# A minibinder against a Flammeovirga STAS/SEC14 domain-containing protein

Target, the STAS/SEC14 domain-containing protein: MNYLISTNDNIIKLKLKGNVTDEELIFALKEFANKINEENYLVGIVDGKGLTNVLELSAKYSIISTLERLGFSRNCRFYISSNSQIEERKIIENIAFNRGWRLYLFDNTEEAVHCAEKFLLQNSKVV

Starting binder, 87 residues: MSENEKKILDEIEEYLKDLSEEDKEKFYSKFKDDLEILLKSENKNFVDDFISALRVGRGMNPEKAIKWLAQLLKGIVKEEEEEKKKQ

This is the structural model for those sequences.
Amino acid sequence: MNYLISTNDNIIKLKLKGNVTDEELIFALKEFANKINEENYLVGIVDGKGLTNVLELSAKYSIISTLERLGFSRNCRFYISSNSQIEERKIIENIAFNRGWRLYLFDNTEEAVHCAEKFLLQNSKVV
Amino acid sequence: MSENEKKILDEIEEYLKDLSEEDKEKFYSKFKDDLEILLKSENKNFVDDFISALRVGRGMNPEKAIKWLAQLLKGIVKEEEEEKKKQ
């Protein structure tokens, strides 16, 4: 698996590519959290469309269960694109929500980016 | 019966009540062992996570819902085991 962390002024993005193991994904997420915390980002994008394998729902659940230990803050929101089926995405979003995480899952990256940018535009105009 | 056991069993009954007998059988055959582990769990988060998924599953095709619920329950059991290793 390859991953790339990129930033602009207001958004941090994690792009995932190739075949993933649980350990590789955890490592990439730890690096992502570190970068978020160093630069104080509040909006993140995770682009998972480049993954060549599909993680089982059990592995995705494990990730949700460990987000705080990986260094993530519940103040940050994430817009995530993946190849997951809509039913699975609904389960994941609801579990994450009940645990206080703001994860928004999409089937294409353009929509995830659009929603992230829309949120920032609407909320960057605070007096 | 613990408060968590009662909560889960009530939600399972609610999920199953409108399912066909065939789909109820599929539920029980897929979930029996893992569900017993969840029923004994002291971690309220695992119970609430499964209940949340049961409620989402009511809006799905039963065959798909049972498949996703079974995968989720395996994830919960794995996390329960990991939690016990830290003690």

The site was mostly helical. Target Leu57, Tyr61, Ile91 and Ile95 formed a hydrophobic patch, bordered by Glu87, Asn94, Asn98 and Arg99, and the binder lay across it with helices 3 and 4. All structures and outcomes here were computed, and none was measured. Each mutant was made from, and compared with, the reference: the best design up to that point.

## Along helix 4

Leu72→Met on the binder sent predicted binding far down. Methionine touched the same target residues as leucine (Leu57, Tyr61 and Ile95), although binder Val56 lost target Asn94 and binder Met60 lost target Ile91. The longer, more flexible chain may have seated the helices less well.

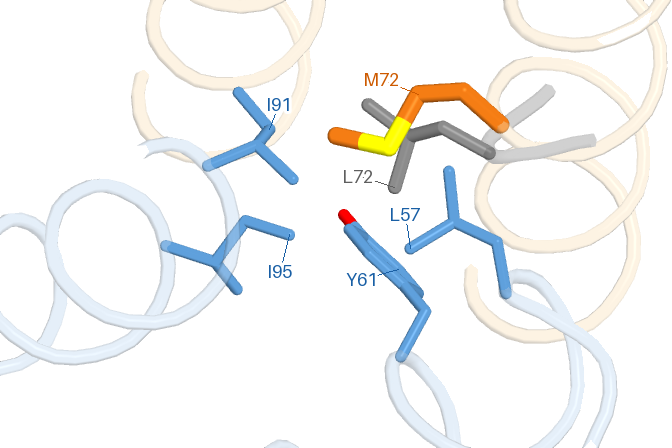
Leu72→Met near target Leu57, Tyr61, Ile91 and Ile95, with the old side chain gray, the new one orange and target residues blue. Here and below, any dashes link polar atoms that lie close in one sampled model; only those that persist from model to model count as bonds in the text.

The effect of Ala53→Phe with Lys64→Tyr was a large reduction in modelled engagement. Phe53 reached target Ile91, but Tyr64 gave up the lysine's packing and salt bridge with target Glu87, and binder Val56 left target Lys90 and Asn94. Either aromatic ring could have been responsible.

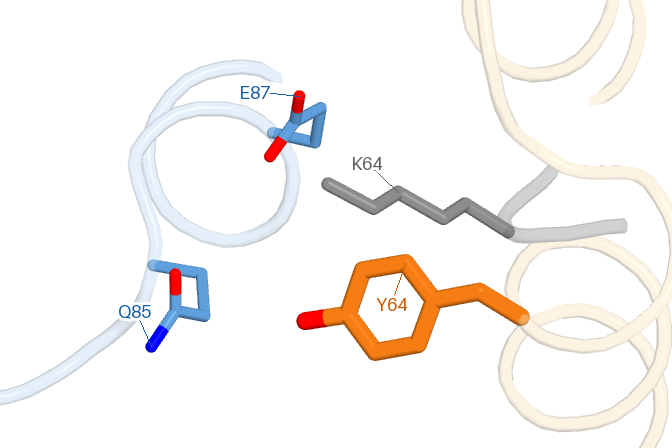
Lys64→Tyr with target Gln85 and Glu87.

As for Lys78→Asn, the binder was predicted to bind worse. The lysine had only grazed target Asp22 and Ser62, and asparagine made no lasting contact. So small a change hardly explains the result, though asparagine is a poorer helix former.

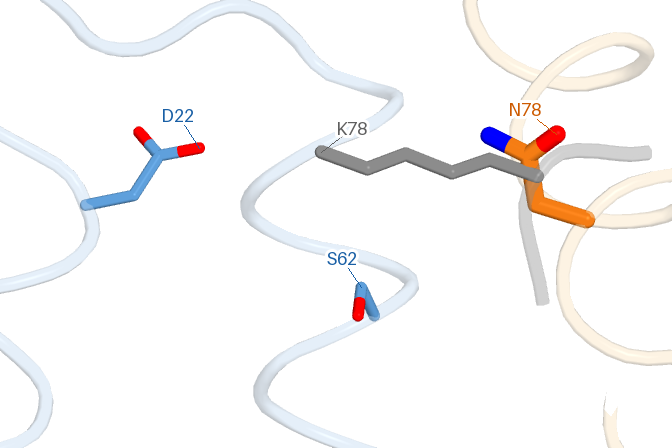
Lys78→Asn with target Asp22 and Ser62.

## Helix 3 and the polar border

Asp49→His severely undermined the computed interaction, and the mutant could not be placed reliably. The aspartate had packed against target Tyr61 and Ile95, hydrogen-bonded to Tyr61 and formed a salt bridge with Arg99. Histidine presumably could not stand in for that compact negative charge.

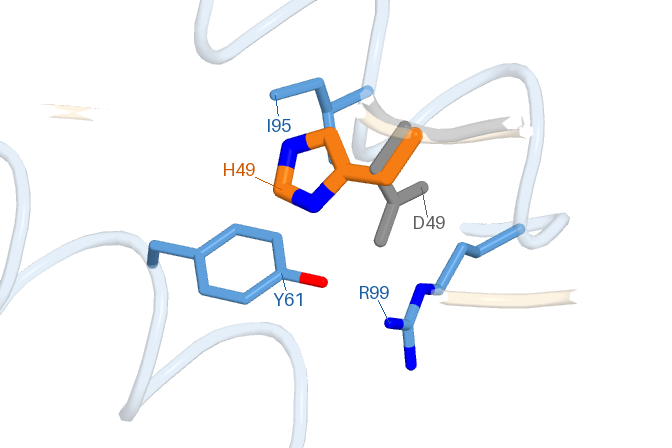
Asp49→His laid onto the earlier design's pose, with target Tyr61, Ile95 and Arg99.

Between the reference and a mutant carrying Ala53→Phe and Leu72→Asp, the predictions favored the reference by far. No dependable binding mode emerged. Burying a carboxylate against target Leu57, Tyr61 and Ile95 should be costly, but Phe53 may have contributed too.

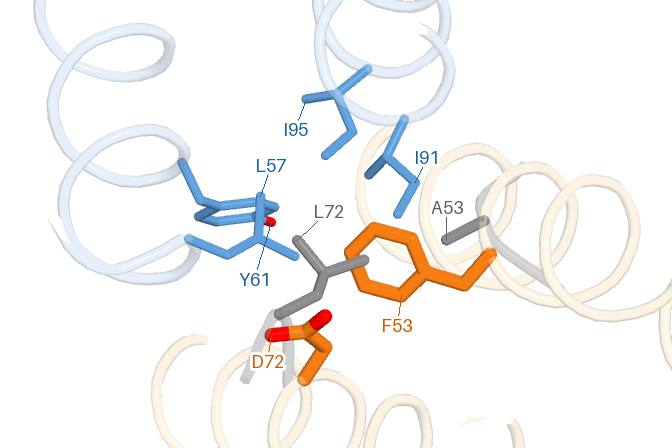
Leu72→Asp and Ala53→Phe with target Leu57, Tyr61, Ile91 and Ile95.

Once Val56→Glu was made, the predicted interaction weakened. Valine had rested on target Lys90, Ile91 and Asn94, whereas glutamate only hydrogen-bonded to Asn94 and formed no salt bridge with Lys90. That bond probably did not repay the lost nonpolar contact.

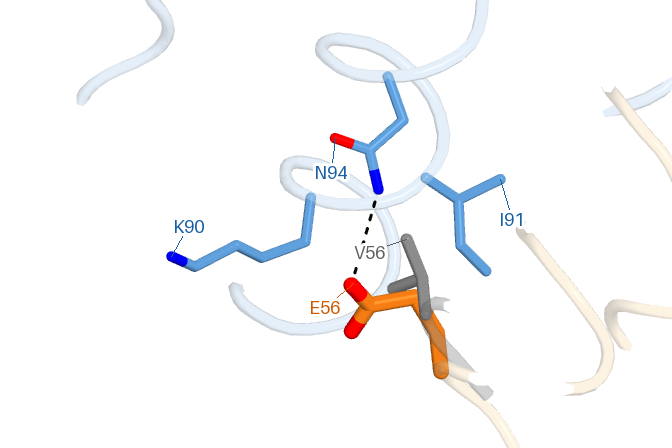
Val56→Glu with target Lys90, Ile91 and Asn94.

Asp49→Tyr brought predicted binding sharply down. The ring lay against target Tyr61, Asn98 and Arg99, but without the aspartate's hydrogen bond or salt bridge. Binder Glu79 left target Ser62 and took up those bonds to Tyr61 and Arg99, to no evident avail. Together with the histidine mutant, this suggested that position 49 needed a small acidic side chain.

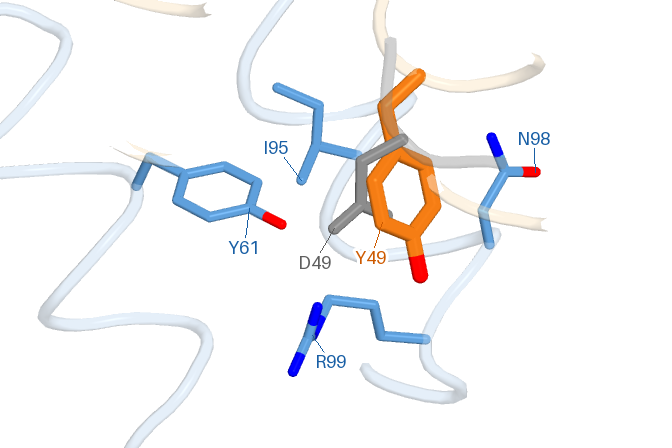
Asp49→Tyr with target Tyr61, Ile95, Asn98 and Arg99.

## Around the hydrophobic patch

With Leu72→Ile and Lys86→Glu, modelled engagement was comparable to the reference, which was retained. Isoleucine kept the leucine's partners and added target Ile91, so another branched aliphatic residue seemed to fit. Glu86 removed a like-charge pairing with target Arg69 but scarcely reached it.

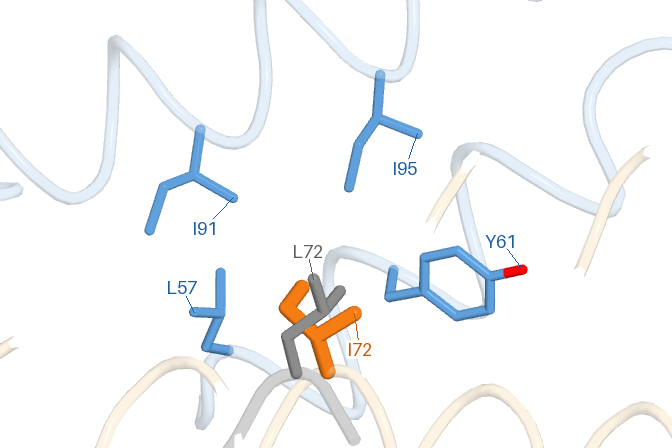
Leu72→Ile with target Leu57, Tyr61, Ile91 and Ile95.

Given Gln71→Met and Ile76→Ala, the binder was expected to bind far worse, and its position on the target became uncertain. Methionine cannot replace the glutamine's hydrogen bond to the backbone of target Leu57, and alanine was probably too short to cover target Tyr61 as isoleucine had. The two losses could not be separated.

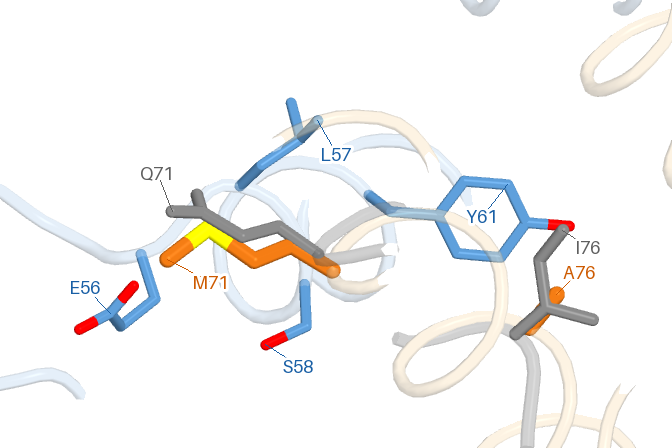
Gln71→Met and Ile76→Ala with target Glu56, Leu57, Ser58 and Tyr61.

Trp68→Leu reinforced the computed interaction, and this mutant became the reference. Leucine kept the tryptophan's contacts with target Leu57, Glu87, Glu88 and Ile91, dropping only Gln85. Since nothing new was touched, I would infer that the smaller side chain fitted this space more comfortably than the indole.

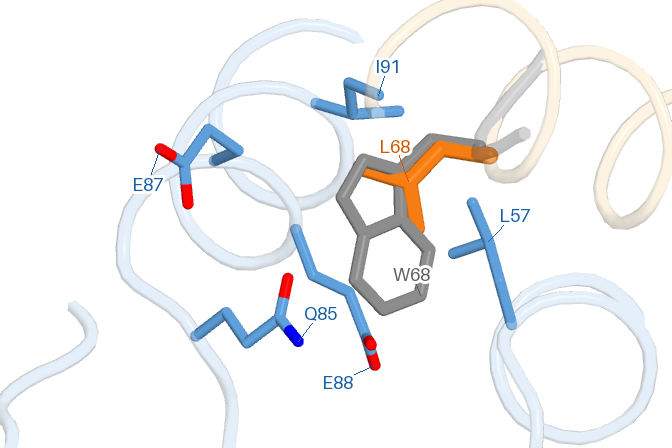
Trp68→Leu with target Leu57, Gln85, Glu87, Glu88 and Ile91.

Of the new reference and its Asp34→Asn mutant, neither was the better predicted binder, and the mutation was dropped. Position 34 sat on helix 2, where neither residue engaged the target.

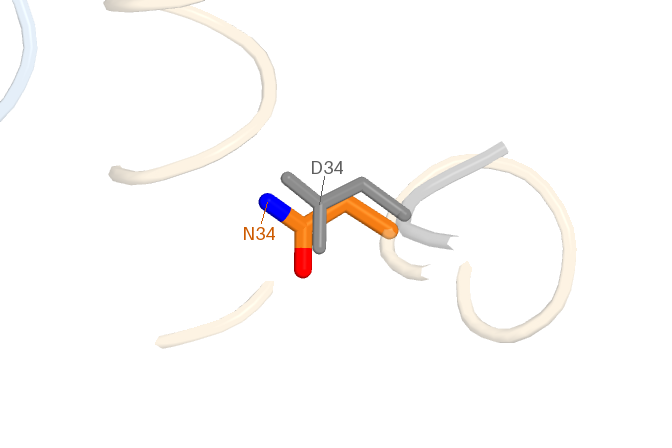
Asp34→Asn, with no target residue close enough to be drawn.

When Leu72→Met was made again, now alongside Leu68, the predicted interaction was weakened, though less severely than before. Methionine held target Tyr61 and Ile95 but lost Leu57, again suggesting that shape mattered here as well as hydrophobicity.

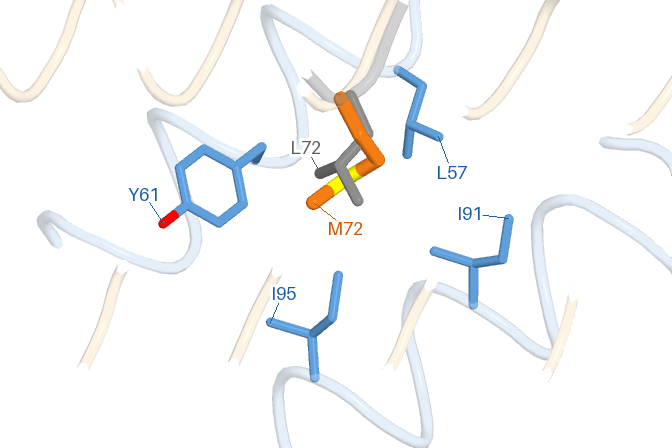
Leu72→Met in the Leu68 background, with target Leu57, Tyr61, Ile91 and Ile95.

## Across the rim and the core

Val56→Ser with Lys74→Ala left predicted binding flat, and neither was kept. Serine lost target Lys90 but hydrogen-bonded to Asn94 while still touching Ile91, which glutamate had not managed. Ala74 gave up only a glancing contact with target Ser58. A small side chain may therefore have been enough at position 56.

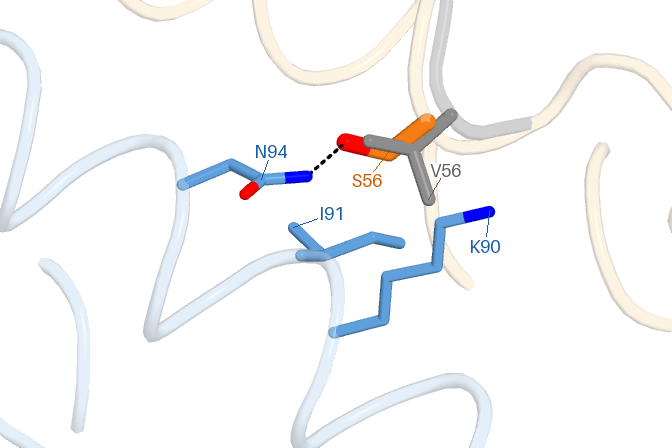
Val56→Ser with target Lys90, Ile91 and Asn94.

The effect of Asn45→Asp with Lys64→Ile was improved engagement in the model, and both passed into the reference. Asp45 lay against target Arg99 as asparagine had, perhaps adding electrostatic attraction, though no salt bridge appeared. Ile64 packed against target Glu87 without the lysine's salt bridge, which was thus dispensable in this setting. Neither mutation was tested alone, so the credit cannot be divided.

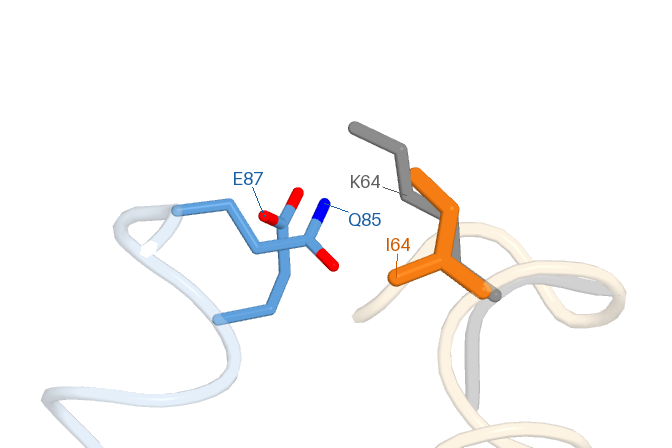
Lys64→Ile with target Gln85 and Glu87.

As for Gln71→Asn, the binder was predicted to do about as well as before, and glutamine stayed. The shorter amide preserved the packing and backbone hydrogen bond at target Leu57, adding bonds to target Glu56 and the Ser58 backbone. These extra bonds may have gained little because they competed with water.

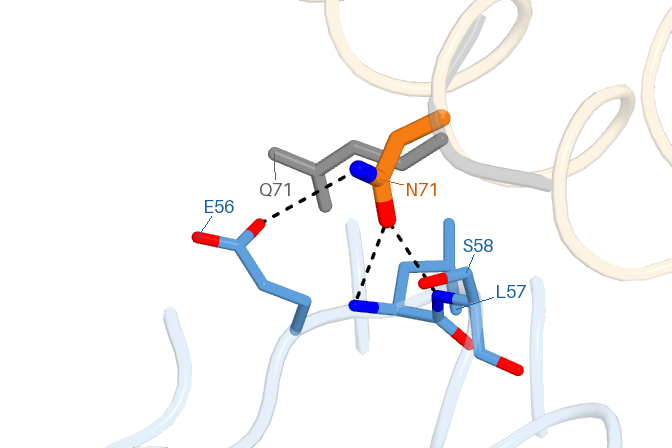
Gln71→Asn with target Glu56, Leu57 and Ser58.

Leu72→Pro badly undermined the computed interaction, leaving no trustworthy pose. Proline lacks a backbone NH, so it likely disturbed helix 4 besides removing the leucine's cover over target Leu57, Tyr61 and Ile95.

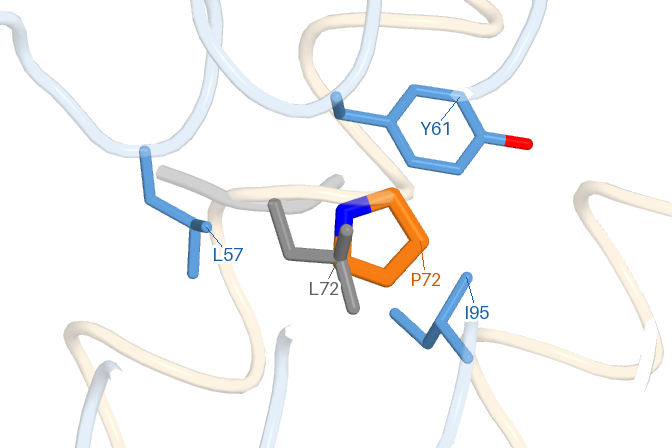
Leu72→Pro laid onto the earlier design's pose, with target Leu57, Tyr61 and Ile95.

Of the reference and the mutant combining Ile76→Phe with Glu79→Tyr, the reference was much the better predicted binder. Phe76 only brushed target Tyr61, while Tyr79 lost the glutamate's packing on target Tyr61 and Ser62 and its hydrogen bond to Ser62. Binder Asp45 also left target Arg99, and binder Val56 left target Ile91. One or both rings may have been too bulky for a close approach.

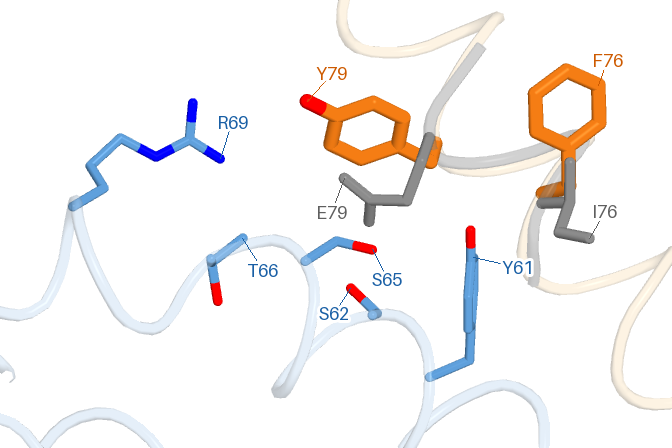
Glu79→Tyr and Ile76→Phe with target Tyr61, Ser62, Ser65, Thr66 and Arg69.

Once Lys74→Arg and Glu83→Asp were made, the predicted interaction was preserved, and the reference stood. Both mutations conserved charge. Arginine skimmed target Ser58 as lysine had, and position 83 stayed clear of the target.

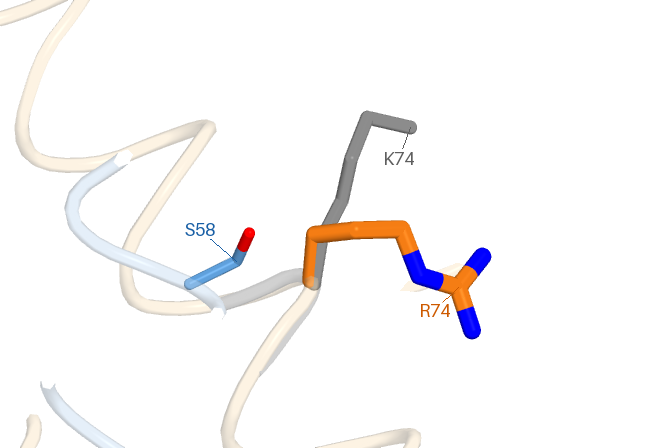
Lys74→Arg with target Ser58.

## The whole interface

The best design carried Asn45→Asp, Lys64→Ile and Trp68→Leu. It was predicted to bind far better than the starting binder, with a confidently modelled interface.

Final binder: MSENEKKILDEIEEYLKDLSEEDKEKFYSKFKDDLEILLKSENKDFVDDFISALRVGRGMNPEIAIKLLAQLLKGIVKEEEEEKKKQ

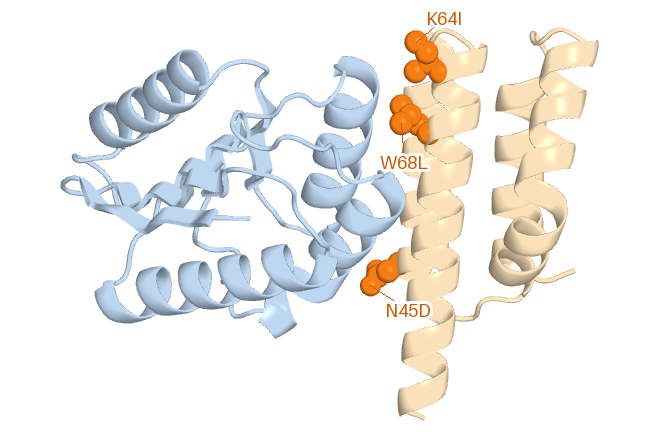
The final complex, with the target pale blue, the binder pale orange and the side chains that differ from the start as orange spheres.

The predictions favored medium-sized, branched aliphatic side chains over the target's Leu57, Tyr61, Ile91 and Ile95: leucine at binder position 68, leucine or probably isoleucine at 72, and the original isoleucine at 76. Position 56 suited a small residue able to stay against target Ile91.

Around that core, they favored binder Asp49 bonded to target Tyr61 and Arg99, an amide at 71 for the target Leu57 backbone, and binder Glu79 beside target Ser62, although positions 76 and 79 were only ever changed in pairs. Binder Asp45 and Ile64 were favored together.

They disfavored methionine or proline at binder position 72, glutamate at 56, asparagine at 78 and aromatic rings at 49. Aspartate at 72 and new rings at 53, 64, 76 or 79 also look best avoided, though that evidence came only from double mutants.